# Shaping a minibinder against a baculovirus protein

The target is the uncharacterized 20.8 kDa protein of the FGF-VUBI intergenic region of Autographa californica nuclear polyhedrosis virus. Its binding site spans a loop, nearby helices and the C-terminal tail.

Target sequence: MWTLQQPDLYAYAVHDGAKRTKIAAFDLDGTLISSKTRSKFPKNPDDWQLLPCAHKLKRLYELGYDLVVFTNQAHLGSGKIKASDLLYKLENIKKATGVPISFYVSPNKDEHRKPDTGMWREMAKQFTHIDKEQSFYVGDAAGRINLTTGQKDFSDSDRVFAKNLSLQFYTPEQFIQLDLDL

Starting 68-residue binder: HLSPEGEEAQRRRHARALRAFVAAENALQDILIDADRAGISPRASRELRARLERTYLRNKAALNRVLQ

Predicted complex (target, then binder):
Amino acid sequence: MWTLQQPDLYAYAVHDGAKRTKIAAFDLDGTLISSKTRSKFPKNPDDWQLLPCAHKLKRLYELGYDLVVFTNQAHLGSGKIKASDLLYKLENIKKATGVPISFYVSPNKDEHRKPDTGMWREMAKQFTHIDKEQSFYVGDAAGRINLTTGQKDFSDSDRVFAKNLSLQFYTPEQFIQLDLDL
Amino acid sequence: HLSPEGEEAQRRRHARALRAFVAAENALQDILIDADRAGISPRASRELRARLERTYLRNKAALNRVLQ
Repeated sequence: MWTLQQPDLYAYAVHDGAKRTKIAAFDLDGTLISSKTRSKFPKNPDDWQLLPCAHKLKRLYELGYDLVVFTNQAHLGSGKIKASDLLYKLENIKKATGVPISFYVSPNKDEHRKPDTGMWREMAKQFTHIDKEQSFYVGDAAGRINLTTGQKDFSDSDRVFAKNLSLQFYTPEQFIQLDLDL
Repeated sequence: HLSPEGEEAQRRRHARALRAFVAAENALQDILIDADRAGISPRASRELRARLERTYLRNKAALNRVLQ
């Protein structure tokens, strides 16, 4: 069930059961999902597949994390994709993960868009206390420079988002290697 | 083969080693990102990346020895 909380923010907050204190937070594109057709911004709401990080979500939930996605979706703000198509896609992704998971979506270039922290602040309203030391953020926009080729990540927005929040940050590749019993 | 207690101790050792490796990887990236922002030449960038890659491979080999 989706609620529009603000004109510049789409949110689905899980509200069944007691809130926890540990947050496992993830970017969407390039972190939890990729395009089946290798499109960077697929318009078909069925053009997605789960990535390896997504298969760890159930274990994180069992370990006592509340699960949250923070995603920048500029094509929504520009009108290149419809809100109904995006919400349909996110609902199916949620079903495929099989766990309670909240989504926060920024369609515009404002304080909600990563690396600004507006999506986190809106999420945090659902909690009495968040233990940031036990919380973390995973994202592929890490500003990396490949040691072999010198190629750069397209963006550092995920790394800077985590830095602005003082959260432990992992790339998807780093996260796949970690023992979840941290 | 290990007891349940021995398996748990091994998992904790592996987790610590993985966290240390991730922290070291991030430190290498910070060095390179800072140098890139400072405007190093393409040649200096390649030389720095080669040095950092050797450190990365040494750290990865050390991690792999722990995980064996």

Below, names such as I145 always denote target residues, while binder residues go by position. The binder's first helix runs from the target's tail, past Q174, to I145 in the loop; its second helix meets L147. Every structure and binding effect here is computed rather than measured. Each design is made from, and compared with, the best design so far.

## Along both helices

Q: What follows from L to F at position 18, which rests on Q177 and L178, with R to V at position 19, which grazes L182?

A: The pair is predicted to be harmless, but is not kept. Phenylalanine covers the same residues as leucine, and valine only brushes Q168 and Y170.

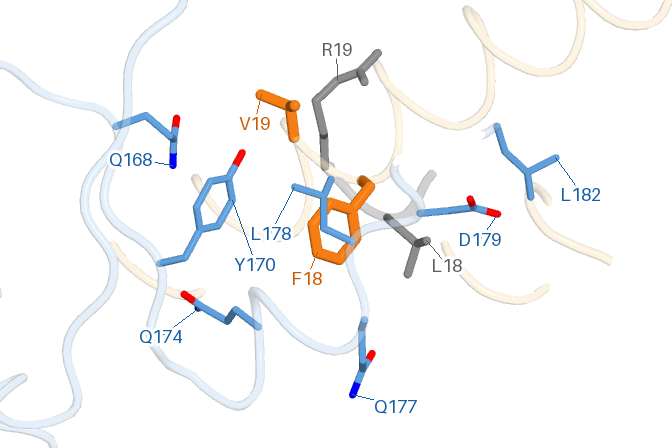
L to F at position 18 and R to V at position 19 near Y170 and L178, with old side chains gray, new ones orange and target residues blue. Here and below, any dashes link polar atoms that lie close in one sampled model; the text goes by what most predictions agree on, which may be fewer bonds.

Q: Position 36 touches I145 and pairs with K152; position 49 hydrogen-bonds to the backbone of L147 and T148. What about D to F at position 36 with R to V at position 49?

A: The design scores far below the start, and its placement is uncertain. Valine cannot make arginine's hydrogen bonds, though either mutation could be responsible.

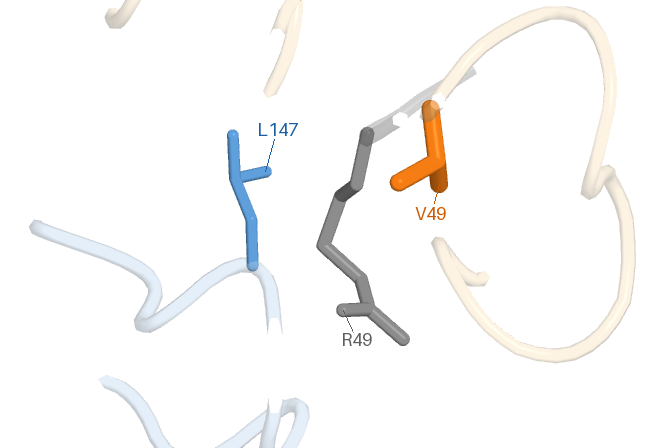
R to V at position 49 beside L147, with the old binder overlaid on the new pose.

Q: Positions 25 and 29 hydrogen-bond to Q174 and the I145 backbone, respectively. How do E to Q at position 25 and Q to I at position 29 fare?

A: The calculation strongly disfavors them and yields no reliable arrangement. Isoleucine's inability to form that backbone bond may contribute.

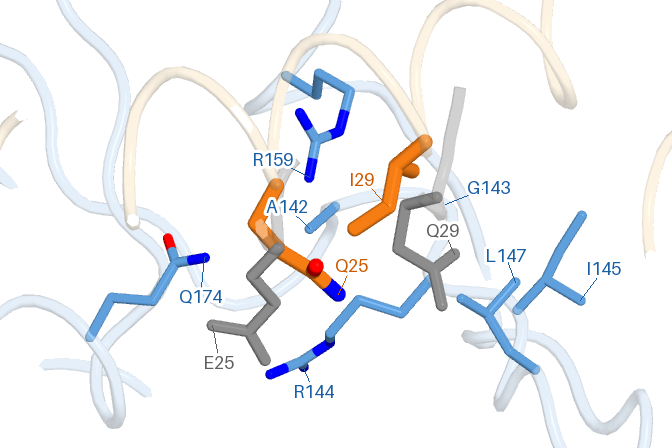
E to Q at position 25 and Q to I at position 29, near I145 and Q174.

Q: What about R to K at position 11, L to S at position 18 and D to W at position 36? The arginine grazes D179 and D181, the leucine covers Q177 and L178, and the aspartate meets I145 and K152.

A: They are expected to hurt greatly. Without a trustworthy pose, the cause stays open.

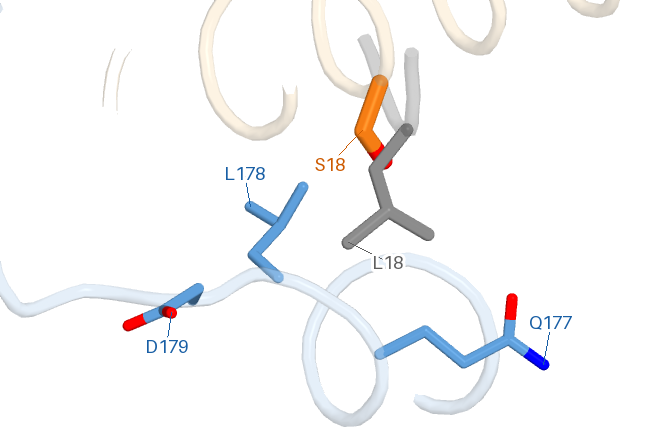
L to S at position 18, near Q177, L178 and D179.

Q: And L to K at position 18, over Q177 and L178, with E to L at position 53, which touches L147 and hydrogen-bonds to T148?

A: This pair is predicted to stabilize the complex and is carried forward. Lysine forms a salt bridge with D179, while leucine lies against L147. Matching the acidic tail, the hydrophobic loop residue or both may explain the gain.

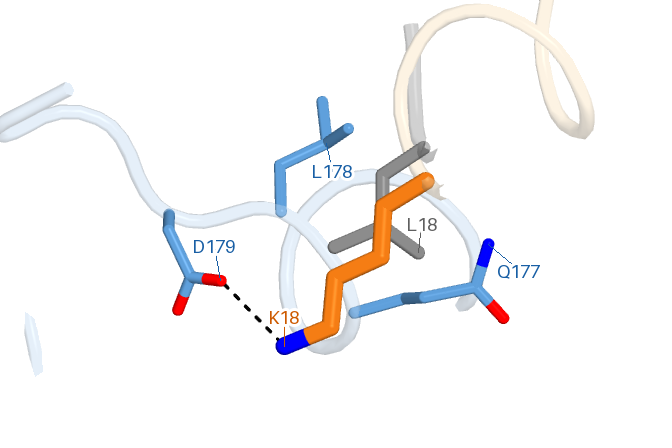
L to K at position 18, near Q177, L178 and D179.

## Around Q174

Q: What happens with E to Y at position 25 and Q to I at position 29, the partners of Q174 and the I145 backbone?

A: The result scores far below the best design so far. Tyrosine makes only glancing contacts and isoleucine meets R159. Both hydrogen bonds vanish, as does the one from position 26 to Q174, a plausible cause.

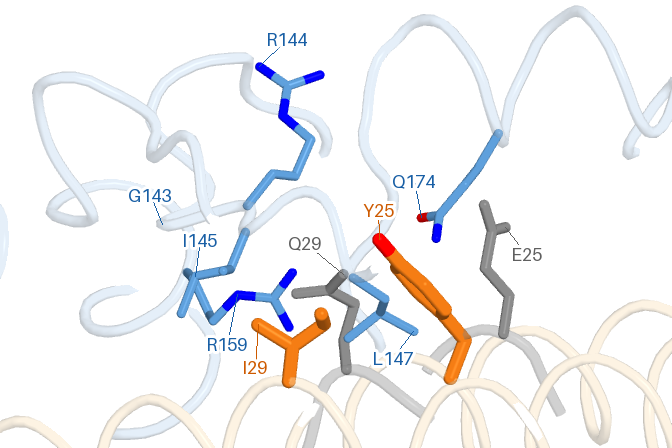
E to Y at position 25 and Q to I at position 29, near I145, R159 and Q174.

Q: Position 15 touches L182, position 26 bonds to Q174, and position 49 holds the loop backbone. What of A to R at position 15, N to Y at position 26 and R to S at position 49?

A: Together they are predicted to be very harmful. Arginine and tyrosine add backbone bonds to L182 and F169, but serine hardly reaches L147, and position 56 loses it. Releasing the loop probably outweighs the additions.

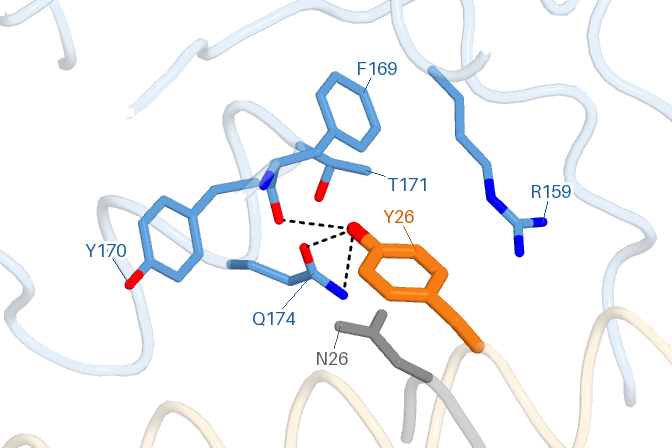
N to Y at position 26, near R159, F169 and Q174.

## The tail and Y170

Q: Position 12 skims L182, and position 19 bonds to its backbone. How do R to M at position 12 and R to F at position 19 compare?

A: The design scores about level and is set aside. Methionine contacts L182 and phenylalanine contacts L178 and L180, perhaps just repaying the lost bond.

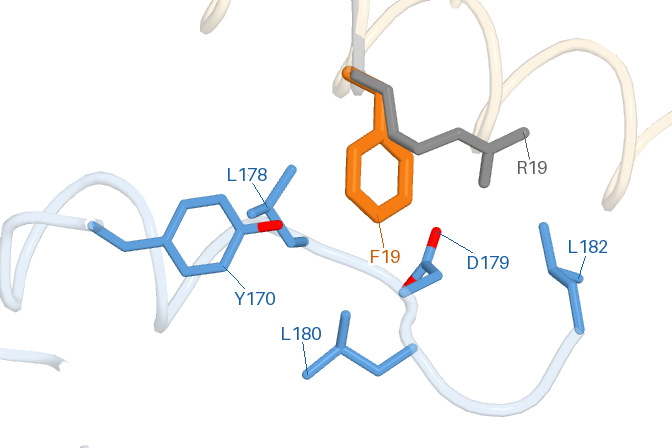
R to F at position 19, near L178, L180 and L182.

Q: What about R to L at position 19, that same partner of L182, with A to H at position 23, which has no lasting contact?

A: The calculation slightly favors the pair, and both are kept. Leucine settles on Y170 and L178; histidine touches Q168 and hydrogen-bonds to Y170. Position 11 gains a salt bridge to D179 as position 18 loses one. Fuller coverage of Y170 may supply the edge.

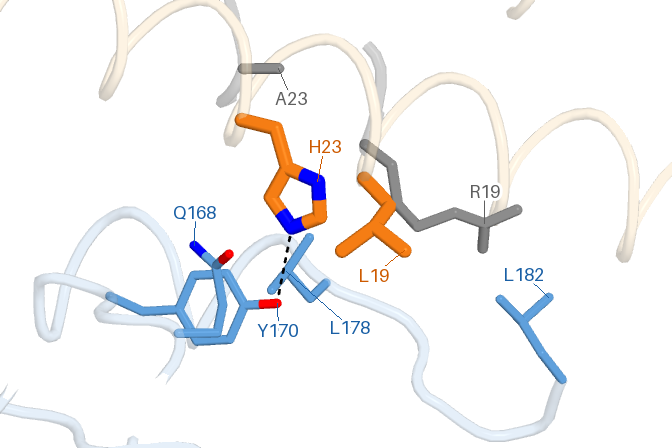
R to L at position 19 and A to H at position 23, near Q168, Y170 and L178.

## From the tail to the loop

Q: Position 11 engages D179 and D181, position 26 bonds to Q174 and the F169 backbone, and position 32 rests on I145. What follows from R to K at position 11, N to V at position 26 and L to Y at position 32?

A: They are predicted to destabilize the complex severely. Tyrosine retains I145, but lysine lets go of the tail and valine cannot replace asparagine's bonds. Those polar losses are the likely cost.

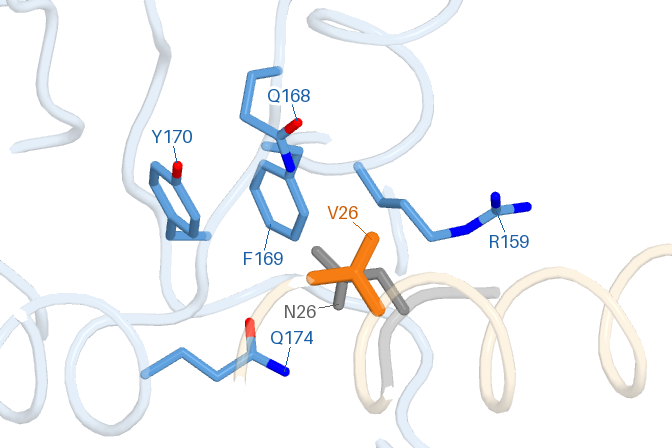
N to V at position 26, near F169 and Q174.

Q: And R to Y at position 11, again facing D179 and D181, with I to V at position 33, which lies against I145 and R159?

A: These mutations are expected to hurt. Tyrosine touches D179 without pairing with its charge, and the shorter valine only skims its neighbors. Either could matter.

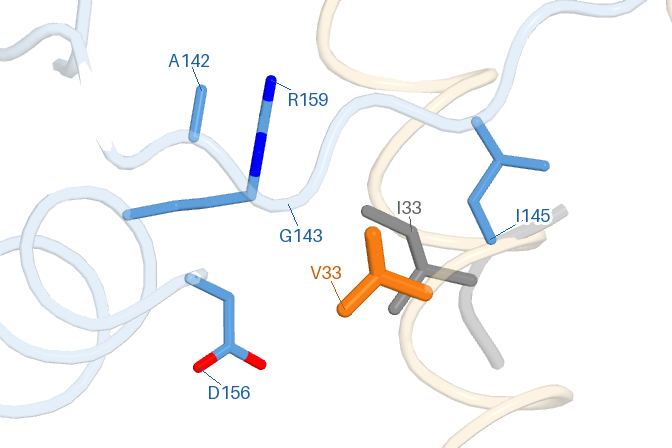
I to V at position 33, near I145 and R159.

Q: Position 8 has no steady partner, position 30 pairs with R159 and K163, and position 52 grazes L147. What about E to R at position 8, D to E at position 30 and L to V at position 52?

A: The set is predicted to be harmless and is not adopted. Arginine stays free, glutamate pairs only with R159, and valine sits against L147, so losses and gains may cancel.

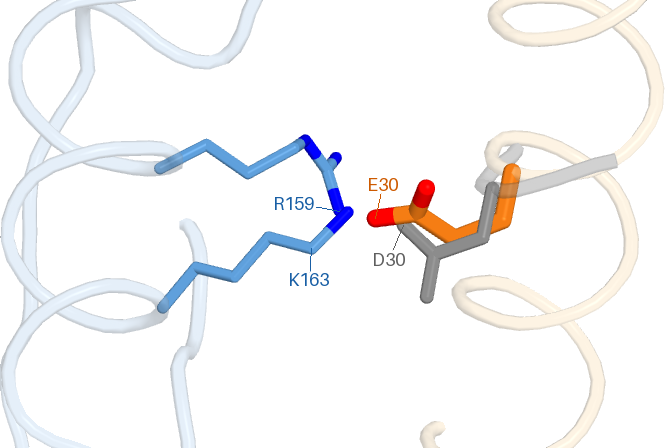
D to E at position 30, near R159 and K163.

Q: What of R to I at position 12, D to L at position 36 and L to V at position 52? The aspartate meets I145 and K152, while the others graze L182 and L147.

A: This design scores above the best design so far and replaces it. Isoleucine still grazes L182, leucine keeps I145 without the K152 salt bridge, and valine rests on L147. Hydrophobic contact with the loop probably helps, though no mutation is tested alone.

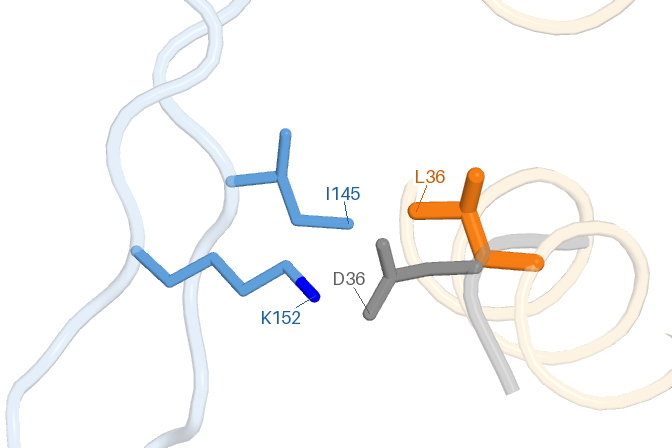
D to L at position 36, near I145 and K152.

## The middle of the first helix

Q: Position 22 nestles among Y170, Q174, Q177 and L178, and position 30 bridges R159 and K163. How do V to I at position 22 and D to E at position 30 fare?

A: The calculation disfavors them. Isoleucine loses Q177, while glutamate keeps both partners. The longer side chains may nudge the helix, since some tail contacts also go.

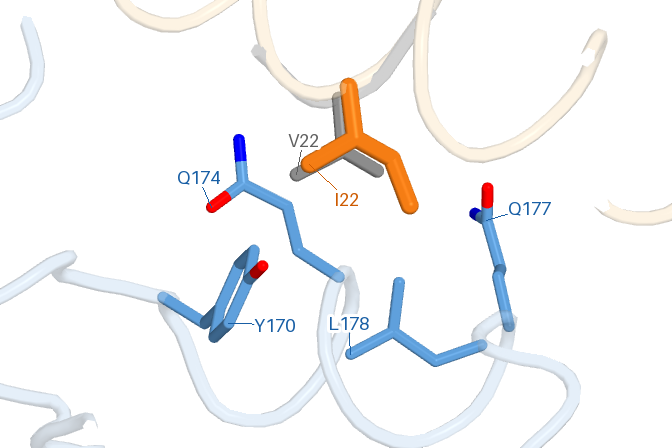
V to I at position 22, near Y170, Q174, Q177 and L178.

Q: What if E to R at position 8, which lacks a partner, joins V to I at position 22 and D to E at position 30?

A: This too is predicted to be harmful. The new arginine finds no lasting contact, isoleucine again loses Q177, and position 11 loosens from the tail, a possible cause.

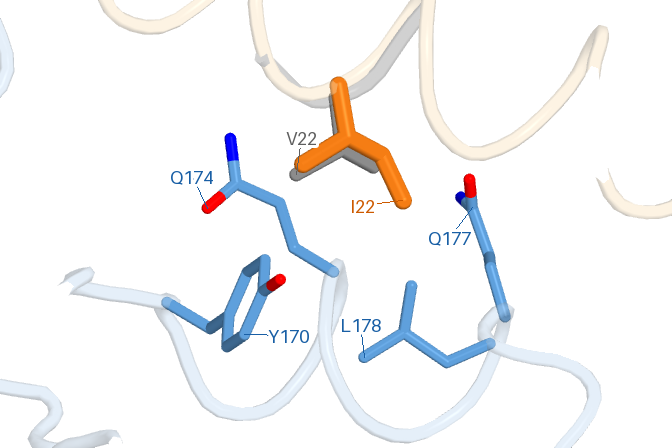
V to I at position 22, beside Y170 and Q177.

Q: And Q to I at position 29, bonded to the I145 backbone, with L to T at position 63, which brushes Q177?

A: The pair is expected to hurt. Isoleucine trades the bond for contact with R159, and threonine has no steady partner. Every design with this isoleucine scores lower, suggesting that the bond matters.

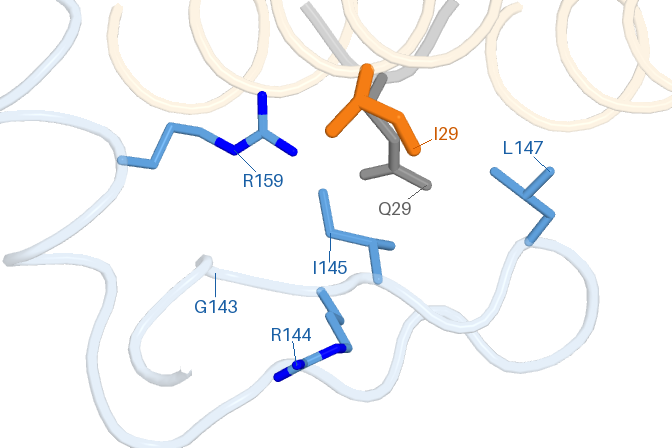
Q to I at position 29, near I145 and R159.

Q: What about L to K at position 19, on Y170 and L178, with D to E at position 30, paired with R159 and K163?

A: They are predicted to destabilize the complex. Glutamate retains both bridges, but lysine only skims the hydrophobic patch, which probably suits leucine better.

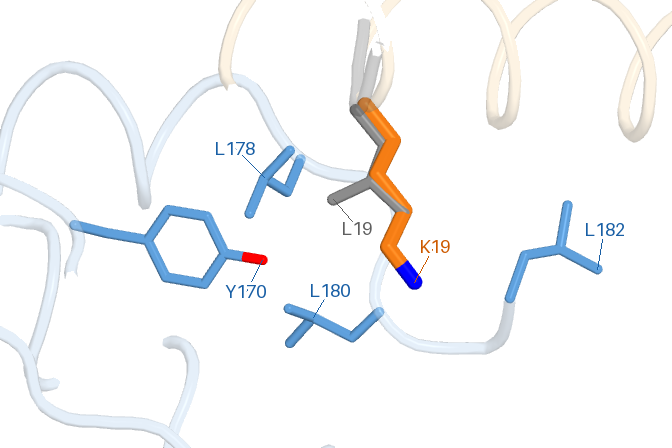
L to K at position 19, near Y170 and L178.

Q: Position 12 grazes L182, position 28 has no regular contact, and position 30 meets R159 and K163. What follows from I to R at position 12, L to M at position 28 and D to E at position 30?

A: The design scores below the best design so far, although these positions' contacts hold. As in the other glutamate variants of this parent, position 11 loses tail contacts and the binder's arginine at position 37 approaches the like-charged K163, suggesting an indirect cost.

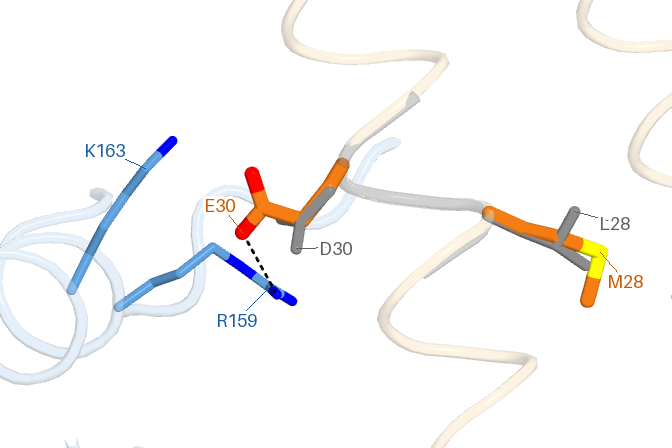
D to E at position 30 and L to M at position 28, with R159 and K163.

## The whole interface

The best design overall scores far above the start. It carries R to I at position 12, L to K at position 18, R to L at position 19, A to H at position 23, D to L at position 36, L to V at position 52 and E to L at position 53.

Final sequence: HLSPEGEEAQRIRHARAKLAFVHAENALQDILIDALRAGISPRASRELRARVLRTYLRNKAALNRVLQ

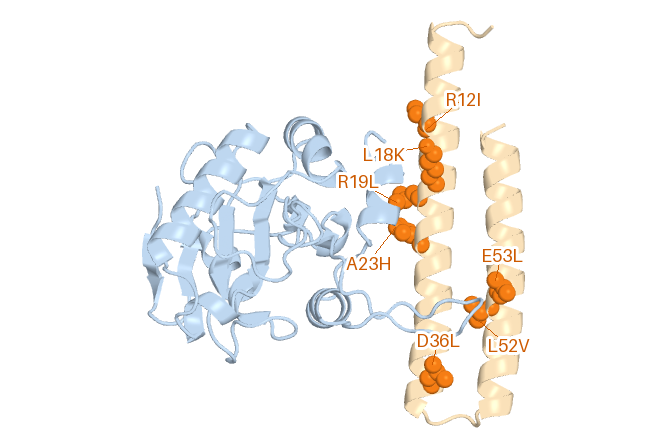
The final complex, with the target pale blue, the binder pale orange and the changed side chains as orange spheres.

At the loop, the predictions favor aliphatic side chains at positions 32, 33 and 36 around I145, and valine, leucine and tyrosine at positions 52, 53 and 56 around L147. Glutamine at position 29 and arginine at position 49 supply hydrogen bonds to the loop's backbone.

In the middle, they favor leucine, valine and histidine at positions 19, 22 and 23 against Y170, glutamate and asparagine at positions 25 and 26 for Q174, and a short aspartate at position 30 for R159 and K163. Arginine at position 11 suits the acidic tail.

Because the mutations come in groups, these individual preferences are inferences. The calculations argue against removing the hydrogen-bonding groups at positions 26, 29 and 49, shrinking position 33, lengthening positions 22 and 30 together, or placing a large aromatic at position 36.